# Fitting a nanobody to a cyclin-dependent kinases regulatory subunit

A surface that mixes charged and oily side chains poses an awkward chemical problem: a binder has to cover the nonpolar patches without stranding the neighbouring charges away from water. This site on the cyclin-dependent kinases regulatory subunit was such a surface, with lysines, glutamates, prolines and aromatic rings spread across helix, strand and loop.

The target sequence: MSRQPRLLSSSERARLEEFQEAIHYSTRYSDDTFEYRHVMLPKNMLKAIPRDYFNSETGTLRILLEEEWRGLGITQSLGWEHYETHAPEPHILLFKRNK

The starting nanobody: EVQLVESGGGVVQPGGSLRLSCAASGFTIDDYIMYWYRQAAGIERELIASINPVDIANYVDSVKGRFTISRDNSENTMYLQMNSLRAEDTGLYYCARYEELGVELIRRRLPGKYYWGQGTLVTVSS

Predicted starting complex, target first:
Amino acid sequence: MSRQPRLLSSSERARLEEFQEAIHYSTRYSDDTFEYRHVMLPKNMLKAIPRDYFNSETGTLRILLEEEWRGLGITQSLGWEHYETHAPEPHILLFKRNK
Amino acid sequence: EVQLVESGGGVVQPGGSLRLSCAASGFTIDDYIMYWYRQAAGIERELIASINPVDIANYVDSVKGRFTISRDNSENTMYLQMNSLRAEDTGLYYCARYEELGVELIRRRLPGKYYWGQGTLVTVSS
Repeated sequence: MSRQPRLLSSSERARLEEFQEAIHYSTRYSDDTFEYRHVMLPKNMLKAIPRDYFNSETGTLRILLEEEWRGLGITQSLGWEHYETHAPEPHILLFKRNK
Repeated sequence: EVQLVESGGGVVQPGGSLRLSCAASGFTIDDYIMYWYRQAAGIERELIASINPVDIANYVDSVKGRFTISRDNSENTMYLQMNSLRAEDTGLYYCARYEELGVELIRRRLPGKYYWGQGTLVTVSS
């Protein structure tokens, strides 16, 4: 059974709204198997993200479910999976998708 | 210019305490994950503690319960409180911040580099 998403409350969403236009989306890149993209959050957005969205061992964001990263305001087409945090840069999310 | 300056090292008896400071300039300390490393003679630097922008701290097992990382954002300074010191804690202690990667390095999954201070020496001896 897959993990249940930790959904944001209305007040948590409201705190994040000011950052939405500052989210940076990379172009796509690929290897033989997957397409990839990284998404960079503005650093001051991290201070508004709930603490339980972070990996306690690394201090970077944990691997987020689709409902969770969409809840942060990341907007991208279907099929993208958050597969890795980019330690030690906590504001960067790495996504992959089947070709 | 990013600079990190460690201080507070010294000679202390086993069981004693020290507080290390890392004064940062050229950046805002609570925008980054900040690290403490240590290096005993002839050994690679060892990560011992970290603190992230939302005050989540992590420690290696050998220092849990004895060391506490913290920061004072108004002074742009990070601290390492070291209690119950042991001979094996002897070494050169560094604070560190990861150098931001350019877009090309992220895309290629290449490693970045760290900004390091010069270190502060901690000697635990009877």

All structures and outcomes here were computed, and nothing was measured. Each mutant was made from and compared with the parent, meaning the best design up to that point. Substitutions always refer to the nanobody, whose binding loops are CDR1, CDR2 and CDR3. Numbering runs sequentially along each chain and follows no antibody scheme.

1. I56L and Y98P changed Ile56 in CDR2, which lay against target Phe54 and Ser56, and Tyr98 in CDR3, which rested on target Pro88 and Glu89. Predicted binding was essentially unchanged, and the parent stayed. Leu56 still reached target Phe54 and Pro98 still reached target Pro88, suggesting that these nonpolar contacts mattered more than the ones lost.

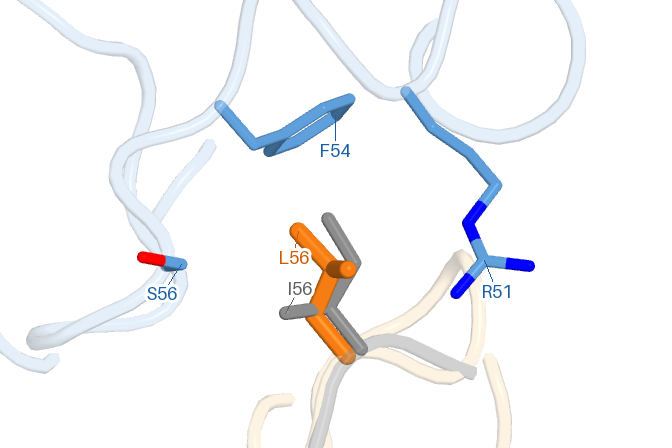
I56L beside target Arg51, Phe54 and Ser56, with the old side chain in gray, the new one in orange and target residues in blue. Dashes in these pictures mark polar contacts in a single prediction; the discussion ignores those that don't recur across predictions.

2. D55Y, I56E and A57T rewrote a stretch of CDR2. Asp55 and Ala57 had only grazed target Arg51 and Ser56, respectively, while Ile56 sat on target Phe54 and Ser56. Predicted affinity fell sharply. No reliable bound arrangement emerged. Putting a carboxylate against a phenyl ring was a plausible cost, though the three substitutions could not be separated.

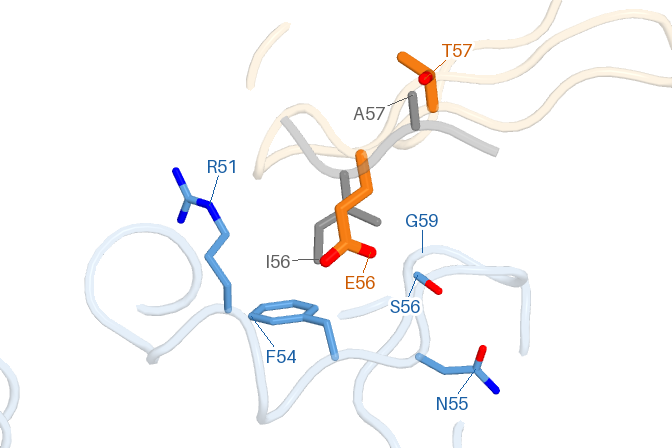
I56E and A57T near target Arg51, Phe54 and Ser56.

3. D30Y, N52F and I106V touched all three loops. Asp30 had formed a salt bridge with target Lys47, Asn52 had hydrogen-bonded to the backbone of target Gly59, and Ile106 had leaned on target His38 and Ile92. The mutant was a far poorer predicted binder and could not be placed with confidence. Tyrosine lacks the charge for that bridge and a phenylalanine side chain cannot make that hydrogen bond, so either loss may have contributed.

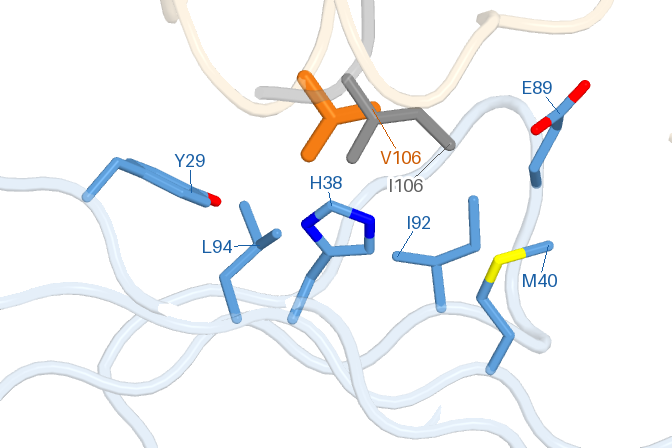
I106V among target His38, Met40, Ile92 and Leu94.

4. D30A removed the CDR1 carboxylate paired with target Lys47. L101N replaced a CDR3 leucine that contacted target His86 and Glu89 and bonded to the latter through its backbone. Together they were predicted to weaken binding. The mutant's position was uncertain, but a lost charge pair and reduced nonpolar cover were both reasonable explanations.

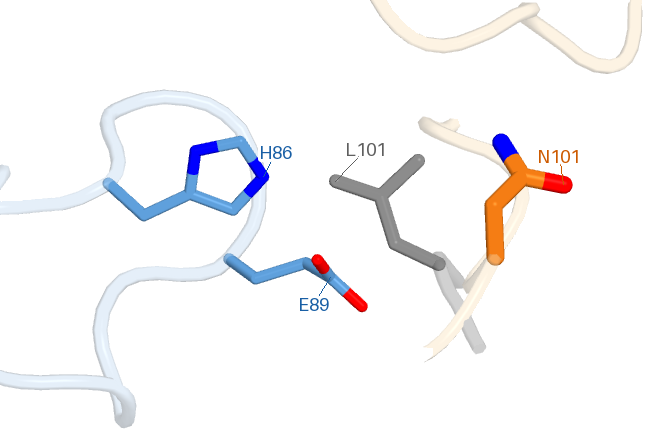
L101N next to target His86 and Glu89.

5. D30E lengthened the acidic partner of target Lys47. V54E replaced a CDR2 valine nestled among target Lys47, Arg51 and Phe54, with its backbone hydrogen-bonded to that arginine. Predicted binding was reduced, and no dependable structure resulted. Lysine and arginine have long hydrocarbon stems, so a spot between them may suit a compact nonpolar group better than an acid.

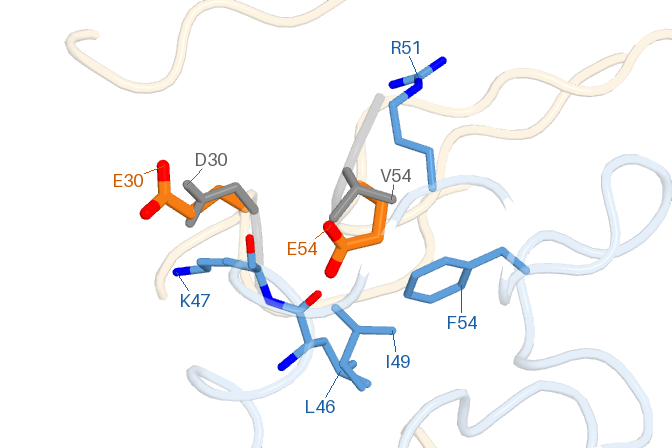
V54E and D30E, overlaid on the parent's pose, near target Lys47, Arg51 and Phe54.

6. D55G and I106L altered Asp55, at the edge of target Arg51, and Ile106, which covered target His38 and Ile92 on the strands. The pair was expected to hurt binding. With no trustworthy pose, contacts could not explain the result, although glycine might have loosened CDR2.

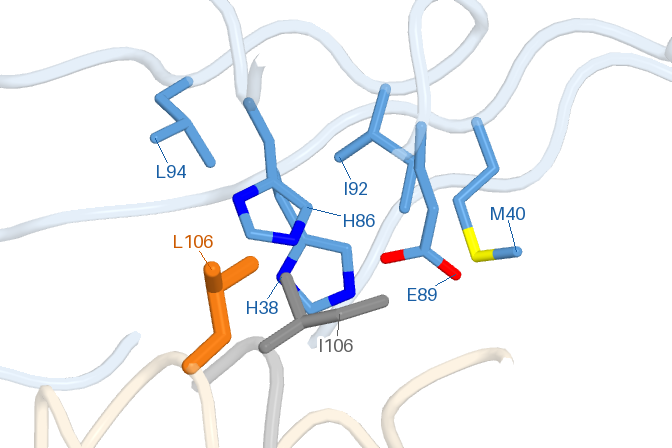
I106L with target His38, His86, Ile92 and Leu94.

7. I106L was next paired with Y114R. In CDR3, Ile106 had lain on target His38 and Ile92, and Tyr114 had just brushed target Pro88. Predicted affinity held about level, and the parent was retained. Leu106 kept both of the isoleucine's partners, Arg114 found no lasting contact, and nanobody Tyr35 slipped off target Pro88. Leucine therefore seemed acceptable at 106, which pointed to D55G as the likelier problem in the previous mutant.

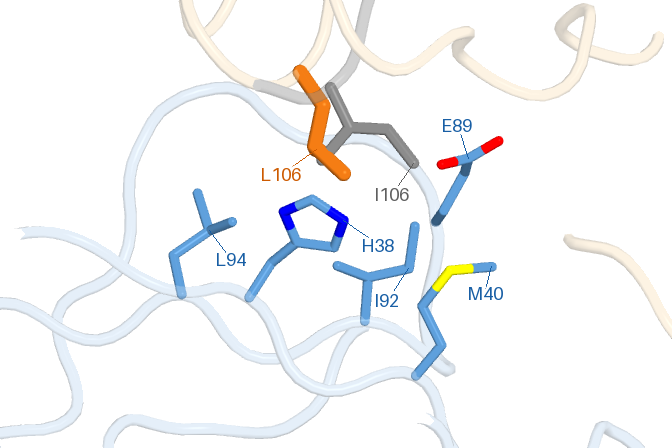
I106L facing target His38, Met40, Ile92 and Leu94.

8. Y98L and V103F both lay in CDR3, where Tyr98 met target Pro88 and Glu89 and Val103 scarcely reached target His38. Predicted binding was improved, and this mutant became the parent. Leu98 preserved the tyrosine's contacts, while Phe103 spread across target Ser26, Tyr29 and His38. Nanobody Tyr35 lost touch with target Pro88. The new ring probably filled an aromatic patch that valine was too short to cover, though neither substitution was tested alone.

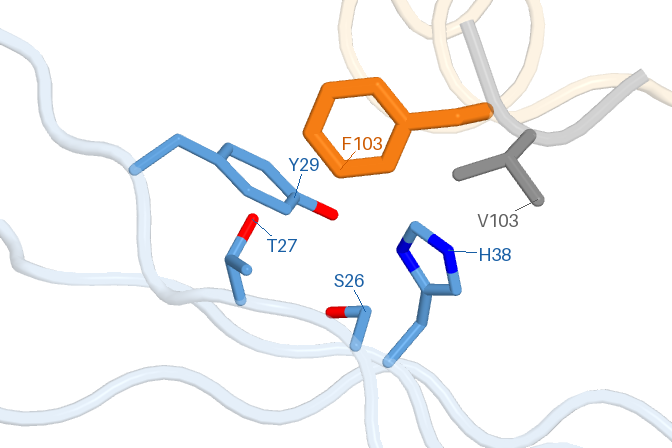
V103F beside target Ser26, Thr27, Tyr29 and His38.

9. D31Q, E99N and I106T introduced neutral polar side chains. Asp31 in CDR1 had touched target Lys43 and formed a salt bridge with target Lys47. In CDR3, Glu99 had skimmed target Glu89, and Ile106 had covered target His38 and Ile92. Predicted affinity dropped steeply, leaving the bound geometry unresolved. Likely costs included the missing CDR1 charge and a smaller, more polar residue against the strands.

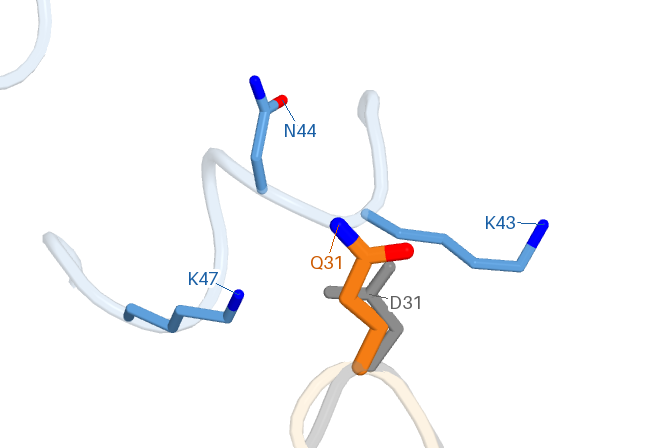
D31Q, superimposed on the parent's pose, near target Lys43, Asn44 and Lys47.

10. P53M replaced the CDR2 proline lying against target Leu46 and Pro90, and R107W replaced the CDR3 arginine resting on target Tyr29. The combination was predicted to weaken binding greatly. No credible complex was available to show why. Methionine may have removed a useful backbone constraint, or tryptophan may have been too bulky for the arginine's place.

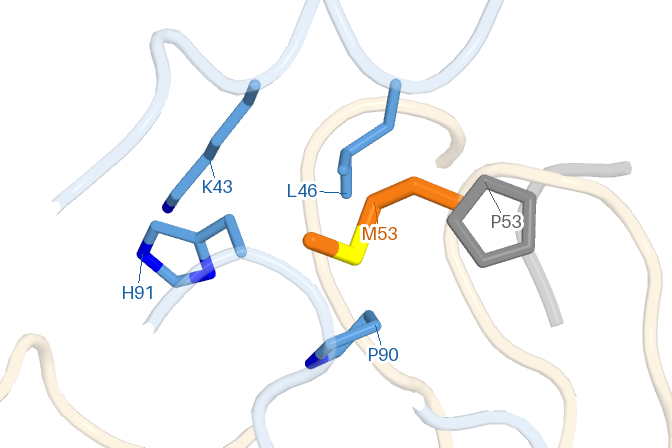
P53M with target Lys43, Leu46, Pro90 and His91.

11. I56L returned alongside A57T and G112P. Ile56 had contacted target Phe54 and Ser56, whereas Ala57 in CDR2 and Gly112 in CDR3 had no steady partners in this parent. The mutant was a better predicted binder, and all three substitutions were carried forward. Leu56 lay against target Arg51 and Phe54, Thr57 grazed target Ser56, and Pro112 reached target Ala87. Nanobody Asn58 lost a hydrogen bond to the backbone of target Ser56, and Leu98 drew away from target Glu89. Proline may have helped by adding contact and stiffening CDR3, but its share was not isolated.

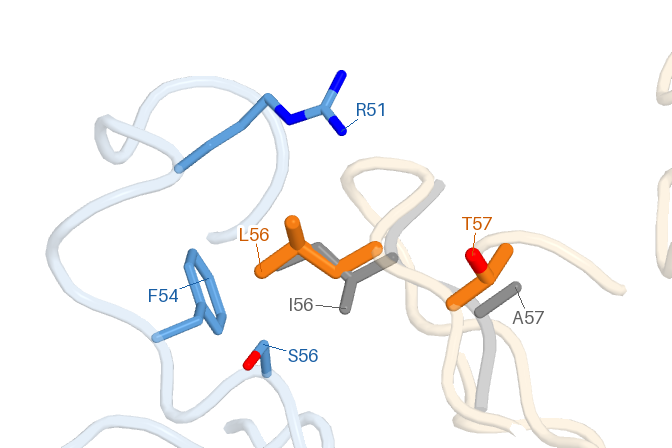
I56L and A57T alongside target Arg51, Phe54 and Ser56.

12. L56E and F103L changed the leucine on target Arg51 and Phe54 and the ring spanning target Ser26, Tyr29 and His38. Predicted binding was greatly reduced, with no well-defined pose. Glutamate at 56 had again accompanied a large loss, consistent with a nonpolar preference there, although losing the ring at 103 could also have been responsible.

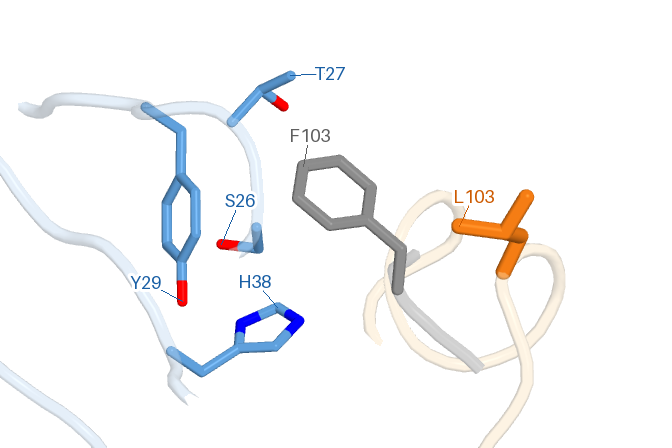
F103L, laid onto the parent's pose, beside target Ser26, Tyr29 and His38.

13. N58I, F103K and R109Q came together. Asn58 in CDR2 had touched target Glu57 and hydrogen-bonded to its backbone. Phe103 had covered target Ser26, Tyr29 and His38, and Arg109 in CDR3 only brushed target Tyr36 and Tyr83 in this parent. The set was expected to hurt binding badly, and its placement remained uncertain. Isoleucine has no side-chain hydrogen-bonding group and lysine offers no flat face to an aromatic patch, so several losses may have added up.

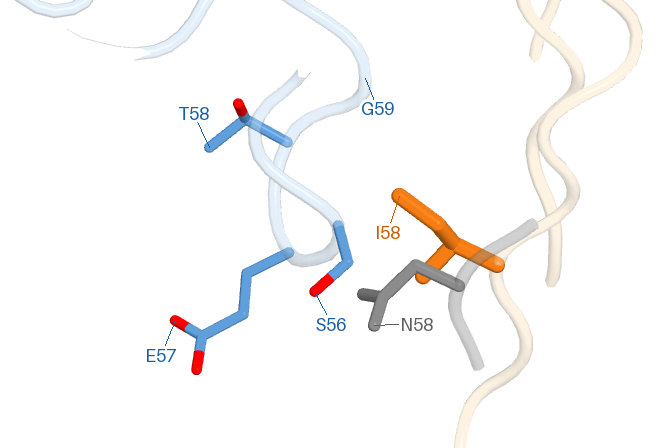
N58I near target Ser56, Glu57, Thr58 and Gly59.

14. S50M and L105G changed Ser50 in CDR2 and Leu105 in CDR3, neither of which had a stable contact with the target. Predicted affinity rose substantially, and the mutant became the parent. Met50 settled against target Thr58 and Gly59, while Gly105 stayed out of steady contact. Nanobody Ile33 gained target Thr60 and Ala87, and Leu98 also reached that alanine. Nanobody Tyr32 and Leu101 lost packing against target Lys43 and Glu89, respectively. Methionine plausibly filled space that serine had left open, and glycine may have let CDR3 adjust, but the gain belonged to the pair.

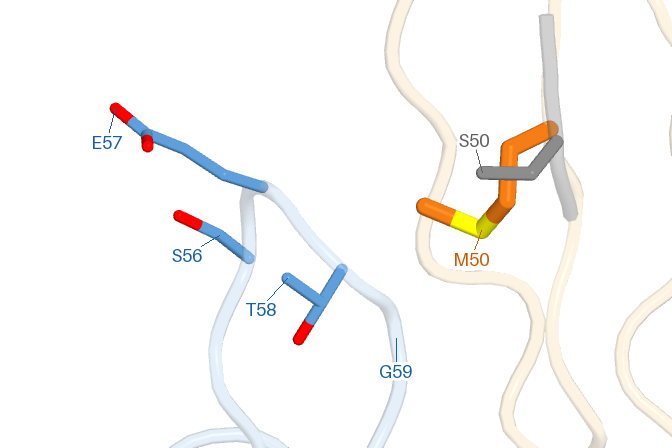
S50M beside target Glu57, Thr58 and Gly59.

15. E99P, L101Q and F103L all fell in CDR3. Glu99 had lightly touched target Pro88, Leu101 had rested on that proline while its backbone bonded to target Glu89, and Phe103 had covered target Ser26, Tyr29 and His38. The result was a much poorer predicted binder. Pro99 made only glancing contacts, and Gln101 kept the backbone bond and added a hydrogen bond to target His86, but left the proline. Leu103 touched target His38 and Met40, giving up target Ser26 and Tyr29. Nanobody Tyr32 regained packing on target Lys43, but Ile33 and Leu98 lost target Ala87, and Leu56 lost target Arg51. The new hydrogen bond apparently could not repay the lost packing.

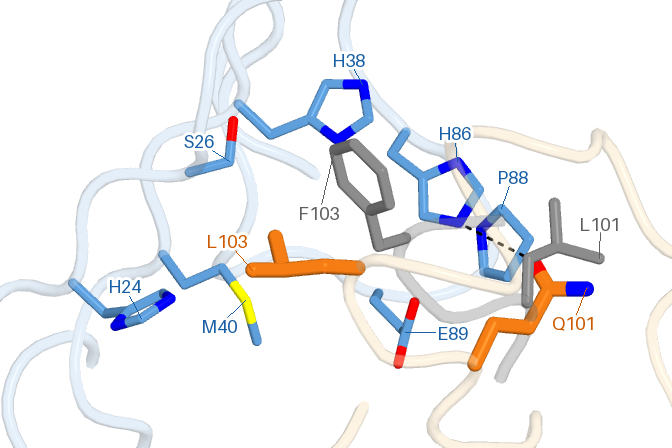
F103L and L101Q among target Ser26, His38, Met40, His86 and Glu89.

16. Y35I and R109K replaced Tyr35 in CDR1, which just reached target Ala87, and Arg109, which in this parent formed a salt bridge with target Glu84. They were predicted to weaken binding severely. Ile35 had no steady partner, and Lys109 merely grazed target Tyr83. Nanobody Ile33, Leu98 and Leu101 lost contacts at target Ala87 or Pro88, although Tyr32 again lay against target Lys43. Keeping the positive charge did not preserve the bridge, perhaps because it needed arginine's reach and broad tip. The tyrosine may also have supported its neighbours.

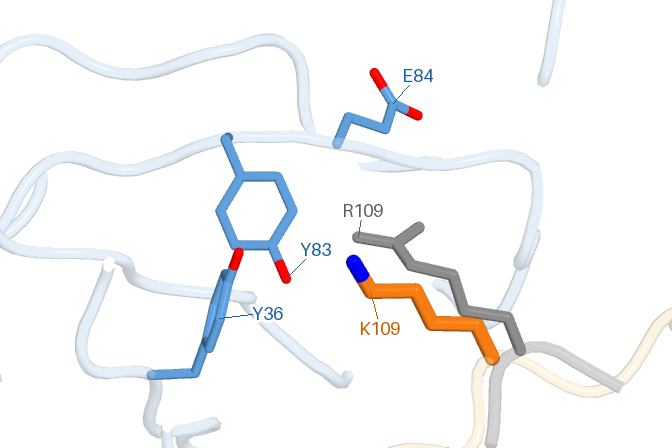
R109K near target Tyr36, Tyr83 and Glu84.

17. E100P and F103Y altered CDR3. Glu100 had formed a salt bridge with target Lys43 while pressing close to the like-charged target Glu89, and Phe103 had lain across target Ser26, Tyr29 and His38. Predicted binding was about the same, so the parent stayed. Pro100 still touched target Glu89, Tyr103 kept the ring's contacts and hydrogen-bonded to target Thr27, and nanobody Leu101 gained target His86. Removing the glutamate gave up both an attraction and a repulsion, which may have roughly cancelled.

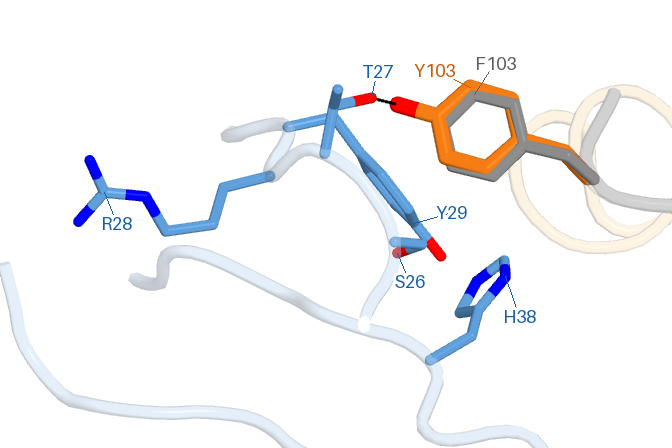
F103Y with target Ser26, Thr27, Tyr29 and His38.

18. V54E and D55F changed neighbours in CDR2. Val54 had fitted among target Lys47, Arg51 and Phe54, with a backbone hydrogen bond to the arginine, which Asp55 only skimmed. Predicted affinity fell. Glu54 retained only target Phe54, losing the backbone bond and forming no salt bridge, while Phe55 remained peripheral. Nanobody Leu101 shifted from target Pro88 to His86. As in mutant 5, the nearby positive charges did not seem to make this a good place for an acid.

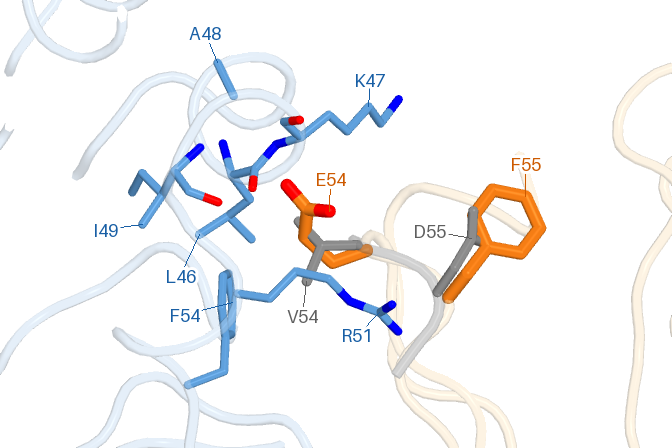
V54E and D55F beside target Lys47, Arg51 and Phe54.

The best design overall was mutant 14, a far better predicted binder than the start, with a confidently modelled interface. It carried Y98L and V103F from mutant 8, I56L, A57T and G112P from mutant 11, and its own S50M and L105G.

Its sequence: EVQLVESGGGVVQPGGSLRLSCAASGFTIDDYIMYWYRQAAGIERELIAMINPVDLTNYVDSVKGRFTISRDNSENTMYLQMNSLRAEDTGLYYCARLEELGFEGIRRRLPPKYYWGQGTLVTVSS

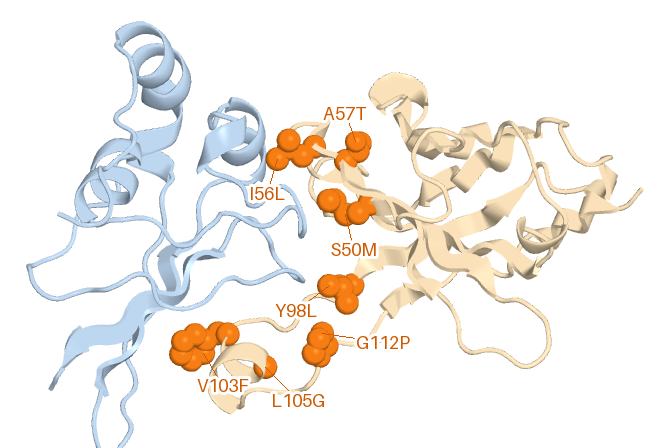
The whole final complex, with the target in pale blue, the nanobody in pale orange and the side chains that differ from the start as orange spheres.

Because every mutant combined substitutions, the preferences at single positions remained inferences. In CDR1, the predictions favored keeping Asp30 and Asp31 opposite target Lys47, with Ile33 lying between the target's loops. In CDR2, they favored nonpolar side chains: methionine at 50 against target Thr58 and Gly59, proline at 53 on target Leu46, and valine at 54 with leucine or isoleucine at 56 around target Phe54. Nanobody Asn52 and Asn58 supplied hydrogen bonds to the target's backbone.

In CDR3, the predictions favored Leu98 and Leu101 on the target loop from Ala87 to Glu89, phenylalanine or tyrosine at 103 against target Tyr29 and His38, and isoleucine or leucine at 106 over the strands. The best design also kept Arg107 on target Tyr29 and Arg109 paired with target Glu84, while its Gly105 and Pro112 may have shaped the loop.

The changes to avoid were those that recurred in poorer predicted binders: glutamate at nanobody position 54 or 56, polar amides at 101, leucine or lysine in place of the ring at 103, smaller residues at 106, and replacement of Asp30, Asp55 or Arg109. Overall, the predictions favored fuller nonpolar and aromatic coverage of this target, with the salt bridges to its Lys47 and Glu84 left intact.